The starting design is an antibody Fv that sits against a mostly helical surface of its target, a bacterial four helix bundle protein.

Target: MEEKKGYIKLEDLEVYKLSRELSRKGWVIYKKMDWQTRKIIGDQFIESTDSIGANIADSYGRFHYLDRIRFLYNSRGSMIESVNHWLSLMLEREIIPKEEFGEFKQVSDKLSLKLNNYIQSIYNSKKELK

Starting design: VH: QVQLVQSGAEVKKPGASVKVSCKAFGYTFLQYNIHWVRQAPGQGLEWVGWIDPYSGLTNYAQKFQGRVTMTRDTSISTAYMELSRLRSDDTAVYYCARWLPYPFEGAIWGQGTMVTVSS VL: DIQMTQSPSSVSASVGDRVTIACRASESIYNDLNWYQQRPGKAPQLLIYAADNLQSGVPSRFSGSGSGTDFTLTINSLQPEDFATYYCQQEYDILLTFGGGTKLEIK

Backbone model:
């Protein structure tokens, strides 16, 4: 009988699933924009939003813990750009309603917590191996 | 321009505490860890610990566990290191550094803060 | 903690010489080894990361090699500005440690 090693698929990883939900919500916001709004703010918003999940996927494919952490930090950087900068500007400029901002923020806040816990778990694994 | 600016030199008596500040300029403070490294006069570099300014998570070298506390104030992009129950062998220059795990391209060090512990 | 042992503790050399500095880790650290240069009165500056990668702006006369437990910094054709103290530092463990340093002095 072959010994099984546990693993979790990328698509089942909680932080990745939440990042895909952000990408879906970001696309709904983006496709409502006229072309001028997309050029000025929308293109950078959707690029940074989609980069959240892309960096998590890159991290997942890495063996070395420093590489994994680096990509997760990049994911957090993309989330700051997407939410704290672009989405906040959209709210300030009345490009999106408060309700839509709040729905996006709720998912990003949950992802932020889960992502920090995930980063901490990688560090804790390495600490135990010393 | 990216830089880290530390608080000024301190003179303390044994048993006291010191709190050194490190203010970040020119980059997104929340994105990168801040490390603290000290160097006693004529001695080598000694890692004290790091803080993740985003989460507040900290890690300290074993020898400082229980005596060091690293904090940050994200509203003013400032990291702090507090060292308590000072003794004369804590006399050192204390550096903060913005540290990337790999690669270190763009790594930035503060100017250092001399802490002198004498009776 | 992972202990990092540098040798020699000091070395005297002339401009144009080739200098080799050794660093040994108390356990395998893979390639997670950095080299720093520190000039008197200045903060350290990164030279080499991940054992053998030159930091941007570092002259090609610097090179790093090694993996596992044994690492080497080499300076080919020493220049006057290279007289400084050199440190290795491991990043394999979450608890970072530095070597004791190697002071490079002009002969």
């Amino acid at each position: 009988m072959e010994e099984k090693k546990g693993y979790i698929k990328l698509e089942d990883l909680e932080v990745y699933k939440l990042s895909r939900e952000l990408s879906r919500k970001g696309w709904v916001i983006y496709k409502k924009m006229d072309w001028q709004t997309r050029k000025i703010i929308g293109d950078q918003f959707i690029e940074s939003t989609d980069s959240i999940g892309a960096n998590i996927a890159d991290s997942y494919g890495r063996f070395h813990y420093l590489d994994r952490i680096r990509f997760l930090y990049n994911s957090r950087g993309s989330m700051i750009e997407s939410v704290n900068h672009w989405l906040s500007l959209m709210l300030e400029r009345e490009i999106i309603p408060k309700e839509e901002f709040g729905e996006f923020k709720q998912v990003s806040d949950k992802l932020s917590l889960k992502l920090n816990n995930y980063i901490q778990s990688i560090y804790n694994s390495k600490k135990e191996l010393k | 321009q990216v830089q880290l600016v530390q608080s000024g030199a301190e003179v303390k008596k044994p048993g006291a505490s010191v709190k050194v500040s490190c203010k970040a300029f020119g980059y997104t403070f929340l994105q990168y860890n801040i490390h603290w490294v000290r160097q006693a006069p004529g001695q080598g570099l000694e890692w004290v610990g790091w803080i993740d300014p985003y989460s507040g998570l900290t890690n300290y070298a074993q020898k400082f566990q229980g005596r060091v506390t690293m904090t940050r104030d994200t509203s003013i992009s400032t990291a702090y290191m507090e060292l308590s129950r000072l003794r004369s062998d804590d006399t050192a220059v204390y550096y903060c550094a913005r540290w990337l795990p790999y690669p270190f391209e763009g790594a930035i060090w503060g100017q250092g803060t001399m802490v002198t512990v004498s009776s | 903690d992972i202990q990092m042992t540098q040798s020699p503790s000091s070395v005297s050399a002339s401009v144009g010489d080739r200098v080799t500095i050794a660093c040994r880790a108390s356990e395998s650290i893979y390639n997670d080894l950095n080299w720093y240069q520190q000039r008197p009165g200045k903060a350290p500056q990164l030279l080499i990361y991940a054992a053998d990668n030159l930091q941007s702006g570092v002259p090609s006369r610097f090179s790093g090699s090694g993996s596992g437990t044994d690492f080497t910094l080499t300076i080919n054709s020493l220049q006057p500005e290279d007289f400084a103290t050199y440190y290795c530092q491991q990043e394999y463990d979450i608890l970072l440690t530095f070597g004791g340093g190697t002071k490079l002095e002009i002969k």

Numbering is sequential along each chain; binder residues carry VH or VL, and unprefixed residues are the target's. CDR-H1 meets Y73, G77 and I80, CDR-H2 stretches from R76 across to Y123, and CDR-H3 reaches L66, R70 and Y73. VL covers H64 to L66 and the lysine-rich C-terminal end. All structures here are predicted, and every verdict on binding rests on a computed assessment of their interfaces, not on measurement.

## Variant 1

Problem: What does VH W50->L do in CDR-H2?

Solution: Predicted affinity is far lower. Tryptophan rests against Y123, and with leucine the model finds no reliable binding position, suggesting that the broad ring matters. The starting design remains the incumbent, the best so far.

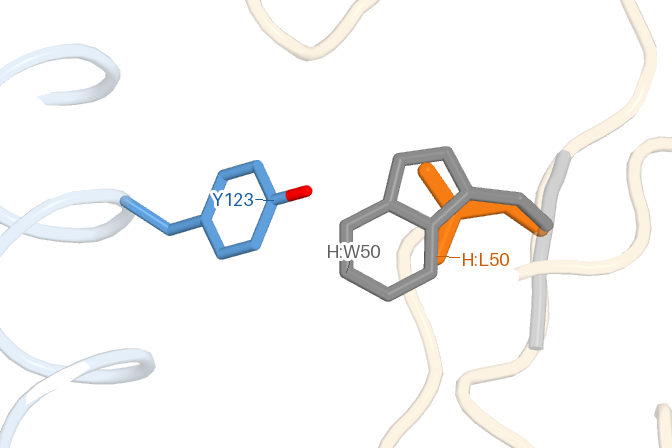
VH W50->L is overlaid on the earlier pose near Y123, with the old side chain gray, the new orange and target residues blue. The close-ups each come from a single predicted structure, whose polar contacts are dashed; the description keeps to bonds found in a majority of the models.

## Variant 2

Problem: How does VL D32->Y in CDR-L1 fare?

Solution: It ranks higher and becomes the incumbent. Aspartate hydrogen-bonds to H64, whereas tyrosine lies against both H64 and L66. Nearby, VL Y92 gains contact with H64 and loses its hydrogen bond to K126. The wider packing probably outweighs the lost bonds.

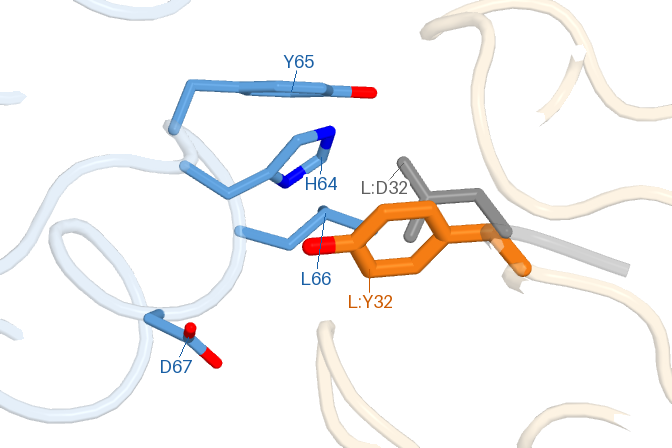
VL D32->Y is shown with H64, Y65, L66 and D67.

## Variant 3

Problem: What follows from VL Y32->L at the same position?

Solution: This variant is expected to be a much weaker binder, so tyrosine stays. Its packing on H64 and L66 gives way to an uncertain pose. Hydrophobicity alone seems insufficient without the flat ring.

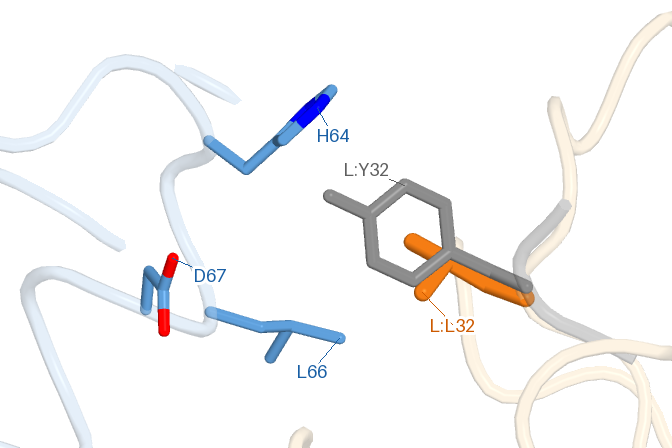
VL Y32->L appears beside H64, L66 and D67.

## Variant 4

Problem: Where does VH T28->D in CDR-H1 rank?

Solution: It ranks far lower and is dropped. Threonine only grazes I80, yet the aspartate variant cannot be placed reliably. So faint a contact does not explain the loss, though the added charge may contribute.

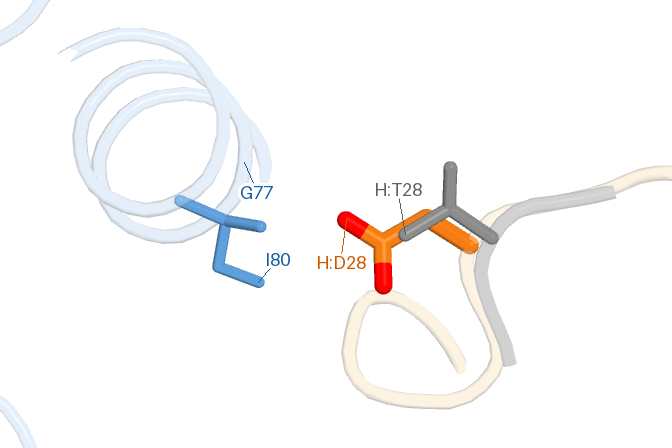
VH T28->D is overlaid on the earlier pose near G77 and I80.

## Variant 5

Problem: What is the effect of VH Q31->E, also in CDR-H1?

Solution: Predicted affinity is much lower, and glutamine is retained. It nestles against G77, while glutamate yields no dependable complex. Their shapes are similar, so the cost may lie in burying a charge against the helix.

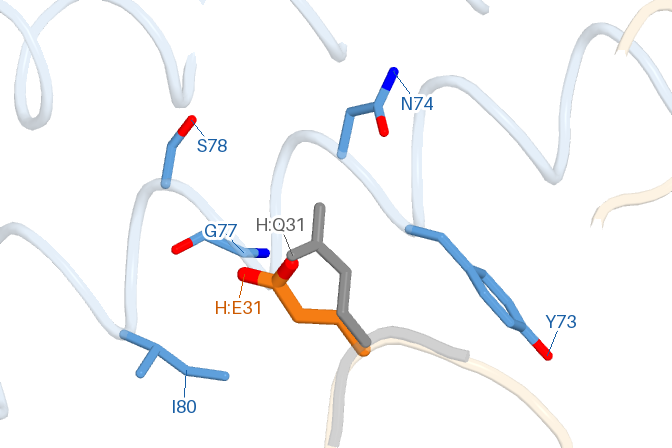
VH Q31->E is overlaid on the earlier pose near Y73, N74 and G77.

## Variant 6

Problem: How does VL Y92->D in CDR-L3 compare with the incumbent?

Solution: It is expected to be a much stronger binder and takes over as incumbent. The backbone hydrogen bond to Y65 persists, while packing against H64 becomes a hydrogen bond. VH N59 also gains a hydrogen bond to K127. A small acceptor may suit H64 here because VL Y32 already supplies a ring.

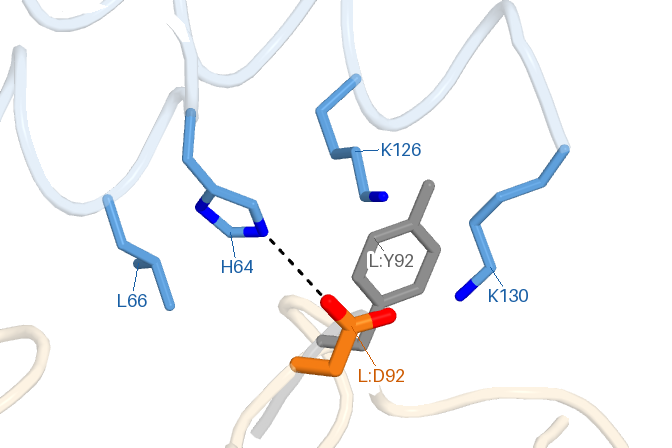
VL Y92->D is shown with H64, L66, K126 and K130.

## Variant 7

Problem: What happens with VH N33->K in CDR-H1?

Solution: The variant ranks far lower, so asparagine stays. Lysine still touches Y73 and hydrogen-bonds to Y123, but Y73 loses its hydrogen bonds from this position and VH D52. The long, charged side chain appears to disrupt a closely fitted polar network.

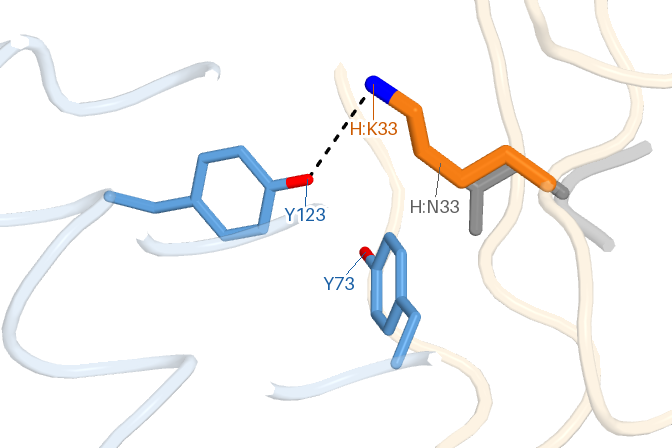
VH N33->K appears with Y73 and Y123.

## Variant 8

Problem: What does VH F104->A do in CDR-H3?

Solution: Predicted affinity is higher, making this the incumbent. Neither residue touches the target consistently, so contacts do not explain the gain. Removing the ring might let the loop settle differently.

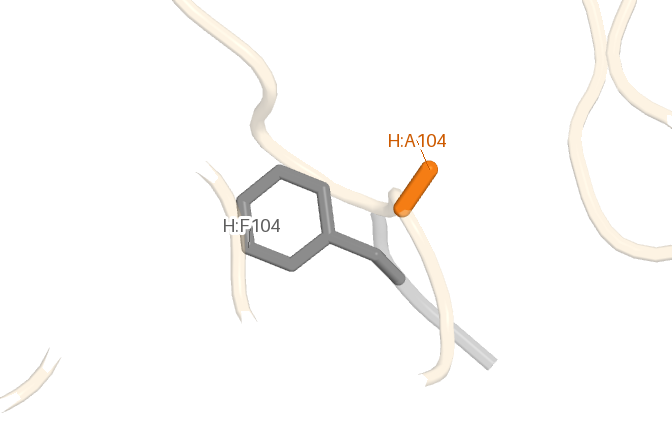
VH F104->A is shown with no target residue close enough to draw.

## Variant 9

Problem: How does VL Y32->E in CDR-L1 perform?

Solution: It ranks lower and is set aside. Glutamate replaces packing on H64 and L66 with a hydrogen bond to H64. VL D92 loses its own bond to H64, perhaps through competition, and VL D93 and VL I94 lose backbone bonds to Y65. New contacts from VH Q31 to N74 and VH L100 to Y73 apparently cannot compensate.

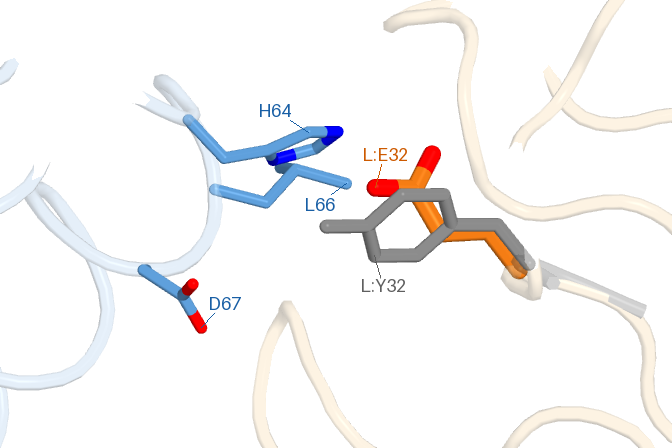
VL Y32->E appears beside H64, L66 and D67.

## Variant 10

Problem: What comes of VH Y54->D in CDR-H2?

Solution: A weaker binder is expected, and the incumbent stands. Tyrosine lies across R76, I80, S112 and N116 and hydrogen-bonds to S112. Aspartate forms a salt bridge with R76 and a hydrogen bond to N116, and the VH L30 backbone bonds to R76. These gains seem worth less than the ring's reach to I80 and S112.

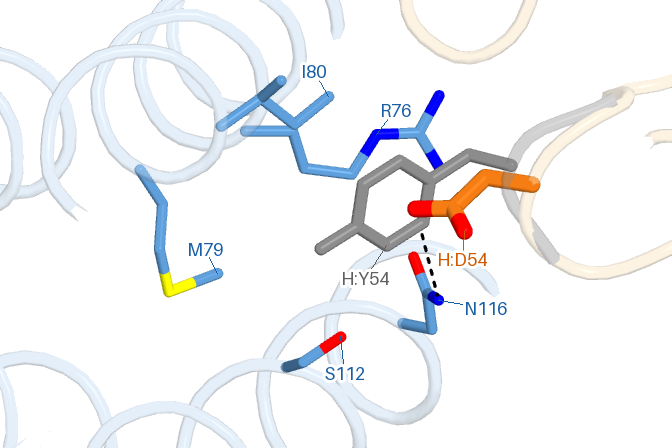
VH Y54->D is shown with R76, I80, S112 and N116.

## Variant 11

Problem: Where does VL I94->W in CDR-L3 rank?

Solution: It ranks about level, so isoleucine stays. Both residues bond to Y65 through their backbone and contact Y65, Y123 and K127. Tryptophan adds a hydrogen bond to the Y123 backbone but leaves K126, while VL D93 loses its backbone bond to Y65. These changes plausibly cancel.

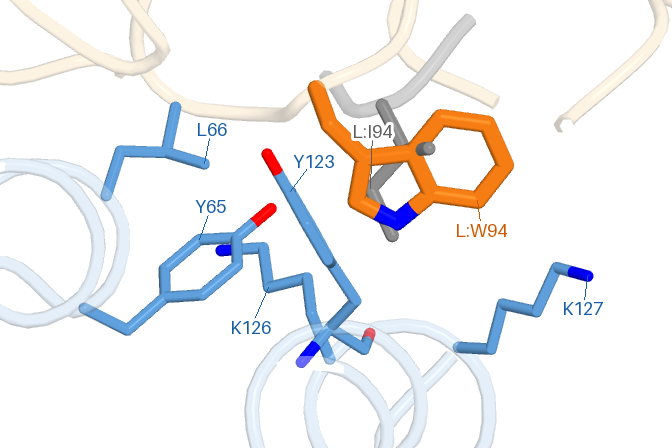
VL I94->W appears with Y65, Y123, K126 and K127.

## Variant 12

Problem: How does VH Y102->V in CDR-H3 fare?

Solution: Predicted affinity is lower, and the substitution is dropped. Tyrosine covers L66 and D67. Valine keeps L66 and gains a backbone hydrogen bond to R70, but is probably too short to reach D67.

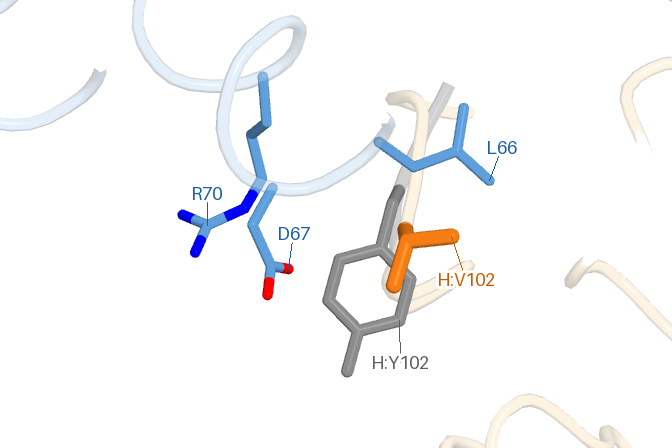
VH Y102->V is shown with L66, D67 and R70.

## Variant 13

Problem: What happens when VL Y32->D restores the starting residue in CDR-L1?

Solution: The variant ranks far lower, and tyrosine remains. With the ring removed from H64 and L66, no convincing pose emerges. Aspartate is accommodated in the starting design, so repulsion from the newer VL D92 may add to the cost.

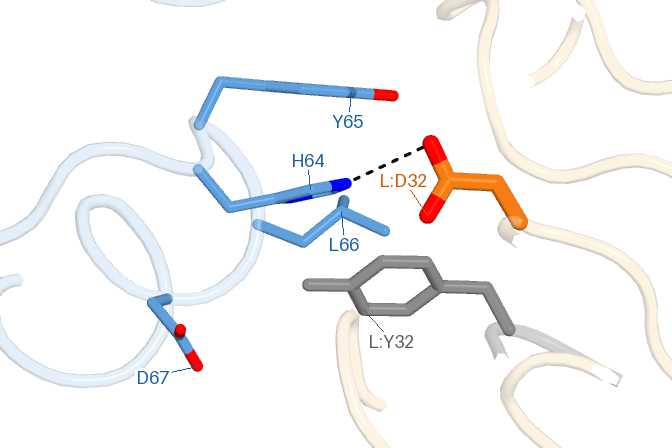
VL Y32->D appears with H64, Y65, L66 and D67.

## Variant 14

Problem: What is the effect of VL E91->I in CDR-L3?

Solution: It is expected to give a much weaker binder and is not kept. Glutamate only brushes Y65 and L66 in the incumbent. Isoleucine presses against L66, but VH D52 loses its hydrogen bond to Y73, and VH P101 its packing on I69 and Y73. The local gain seems to unsettle the VH side.

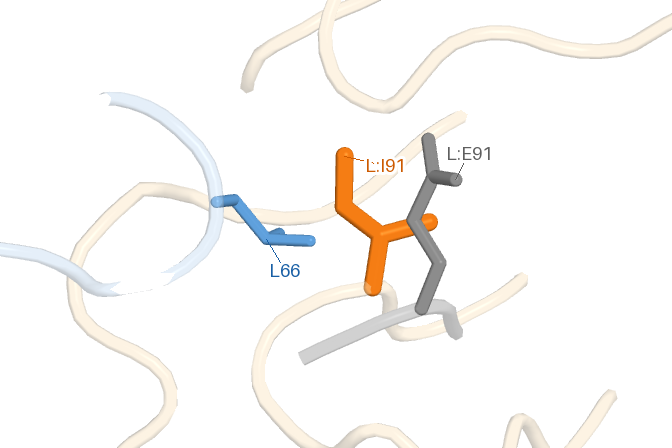
VL E91->I is shown beside L66.

## Variant 15

Problem: What does VH L100->F do in CDR-H3?

Solution: Predicted affinity is essentially unchanged, so leucine stays. It scarcely reaches Y73, whereas phenylalanine rests against R70, Y73 and N74. The contacts do not explain why this extra packing brings no benefit.

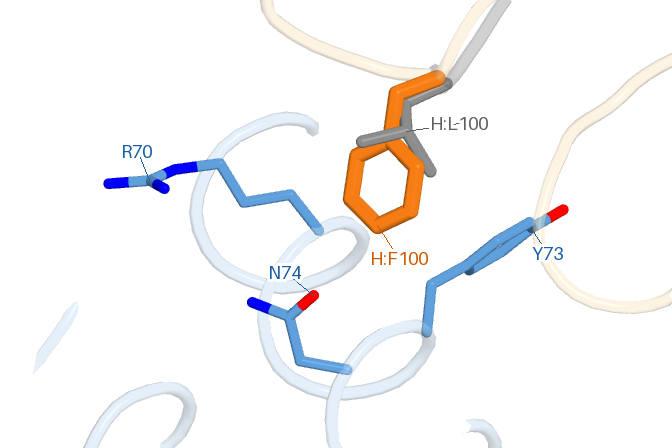
VH L100->F appears with R70, Y73 and N74.

## Variant 16

Problem: How does VH Y102->R in CDR-H3 compare?

Solution: It ranks about the same, leaving the incumbent in place. Arginine keeps the L66 contact, exchanges packing on D67 for a salt bridge and bonds to R70 through its backbone; VH L100 also meets R70. Together with the valine result, this suggests that reaching D67 matters more than having a ring.

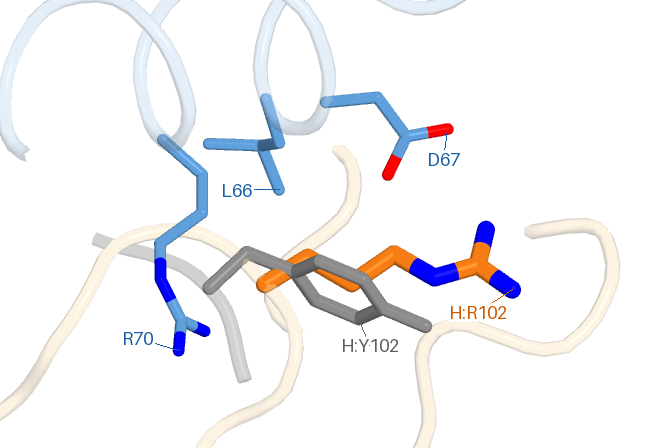
VH Y102->R is shown with L66, D67 and R70.

## What the target wants

The best design carries VL D32->Y, VL Y92->D and VH F104->A. Its interface is modelled with confidence, and its predicted affinity is far higher than the starting design's.

Final design: VH: QVQLVQSGAEVKKPGASVKVSCKAFGYTFLQYNIHWVRQAPGQGLEWVGWIDPYSGLTNYAQKFQGRVTMTRDTSISTAYMELSRLRSDDTAVYYCARWLPYPAEGAIWGQGTMVTVSS VL: DIQMTQSPSSVSASVGDRVTIACRASESIYNYLNWYQQRPGKAPQLLIYAADNLQSGVPSRFSGSGSGTDFTLTINSLQPEDFATYYCQQEDDILLTFGGGTKLEIK

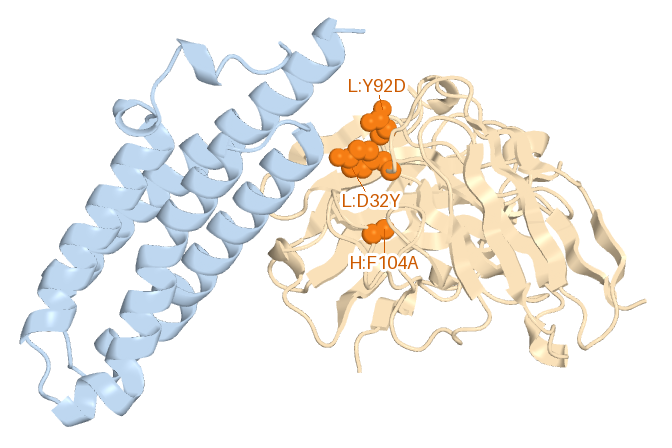
The whole final complex shows the target in pale blue, the binder in pale orange and side chains that differ from the start as orange spheres.

The predictions favor aromatic rings at VL 32 against H64 and L66, at VH 50 against Y123, and at VH 54 across R76, I80, S112 and N116. They also favor short polar partners: VL D92 for H64, and VH N33, alongside VH D52, for Y73. VH 102 appears to need enough reach for D67, from tyrosine or arginine, while VH 104 does better with alanine than phenylalanine.

Extra bulk at VL 94 or VH 100 brings no predicted advantage. The predictions argue against acidic residues at VH 28, VH 31, VH 54 and VL 32, leucine in place of the rings at VH 50 and VL 32, and substitutions such as VH N33->K and VL E91->I that gain a local contact while disturbing those around Y73.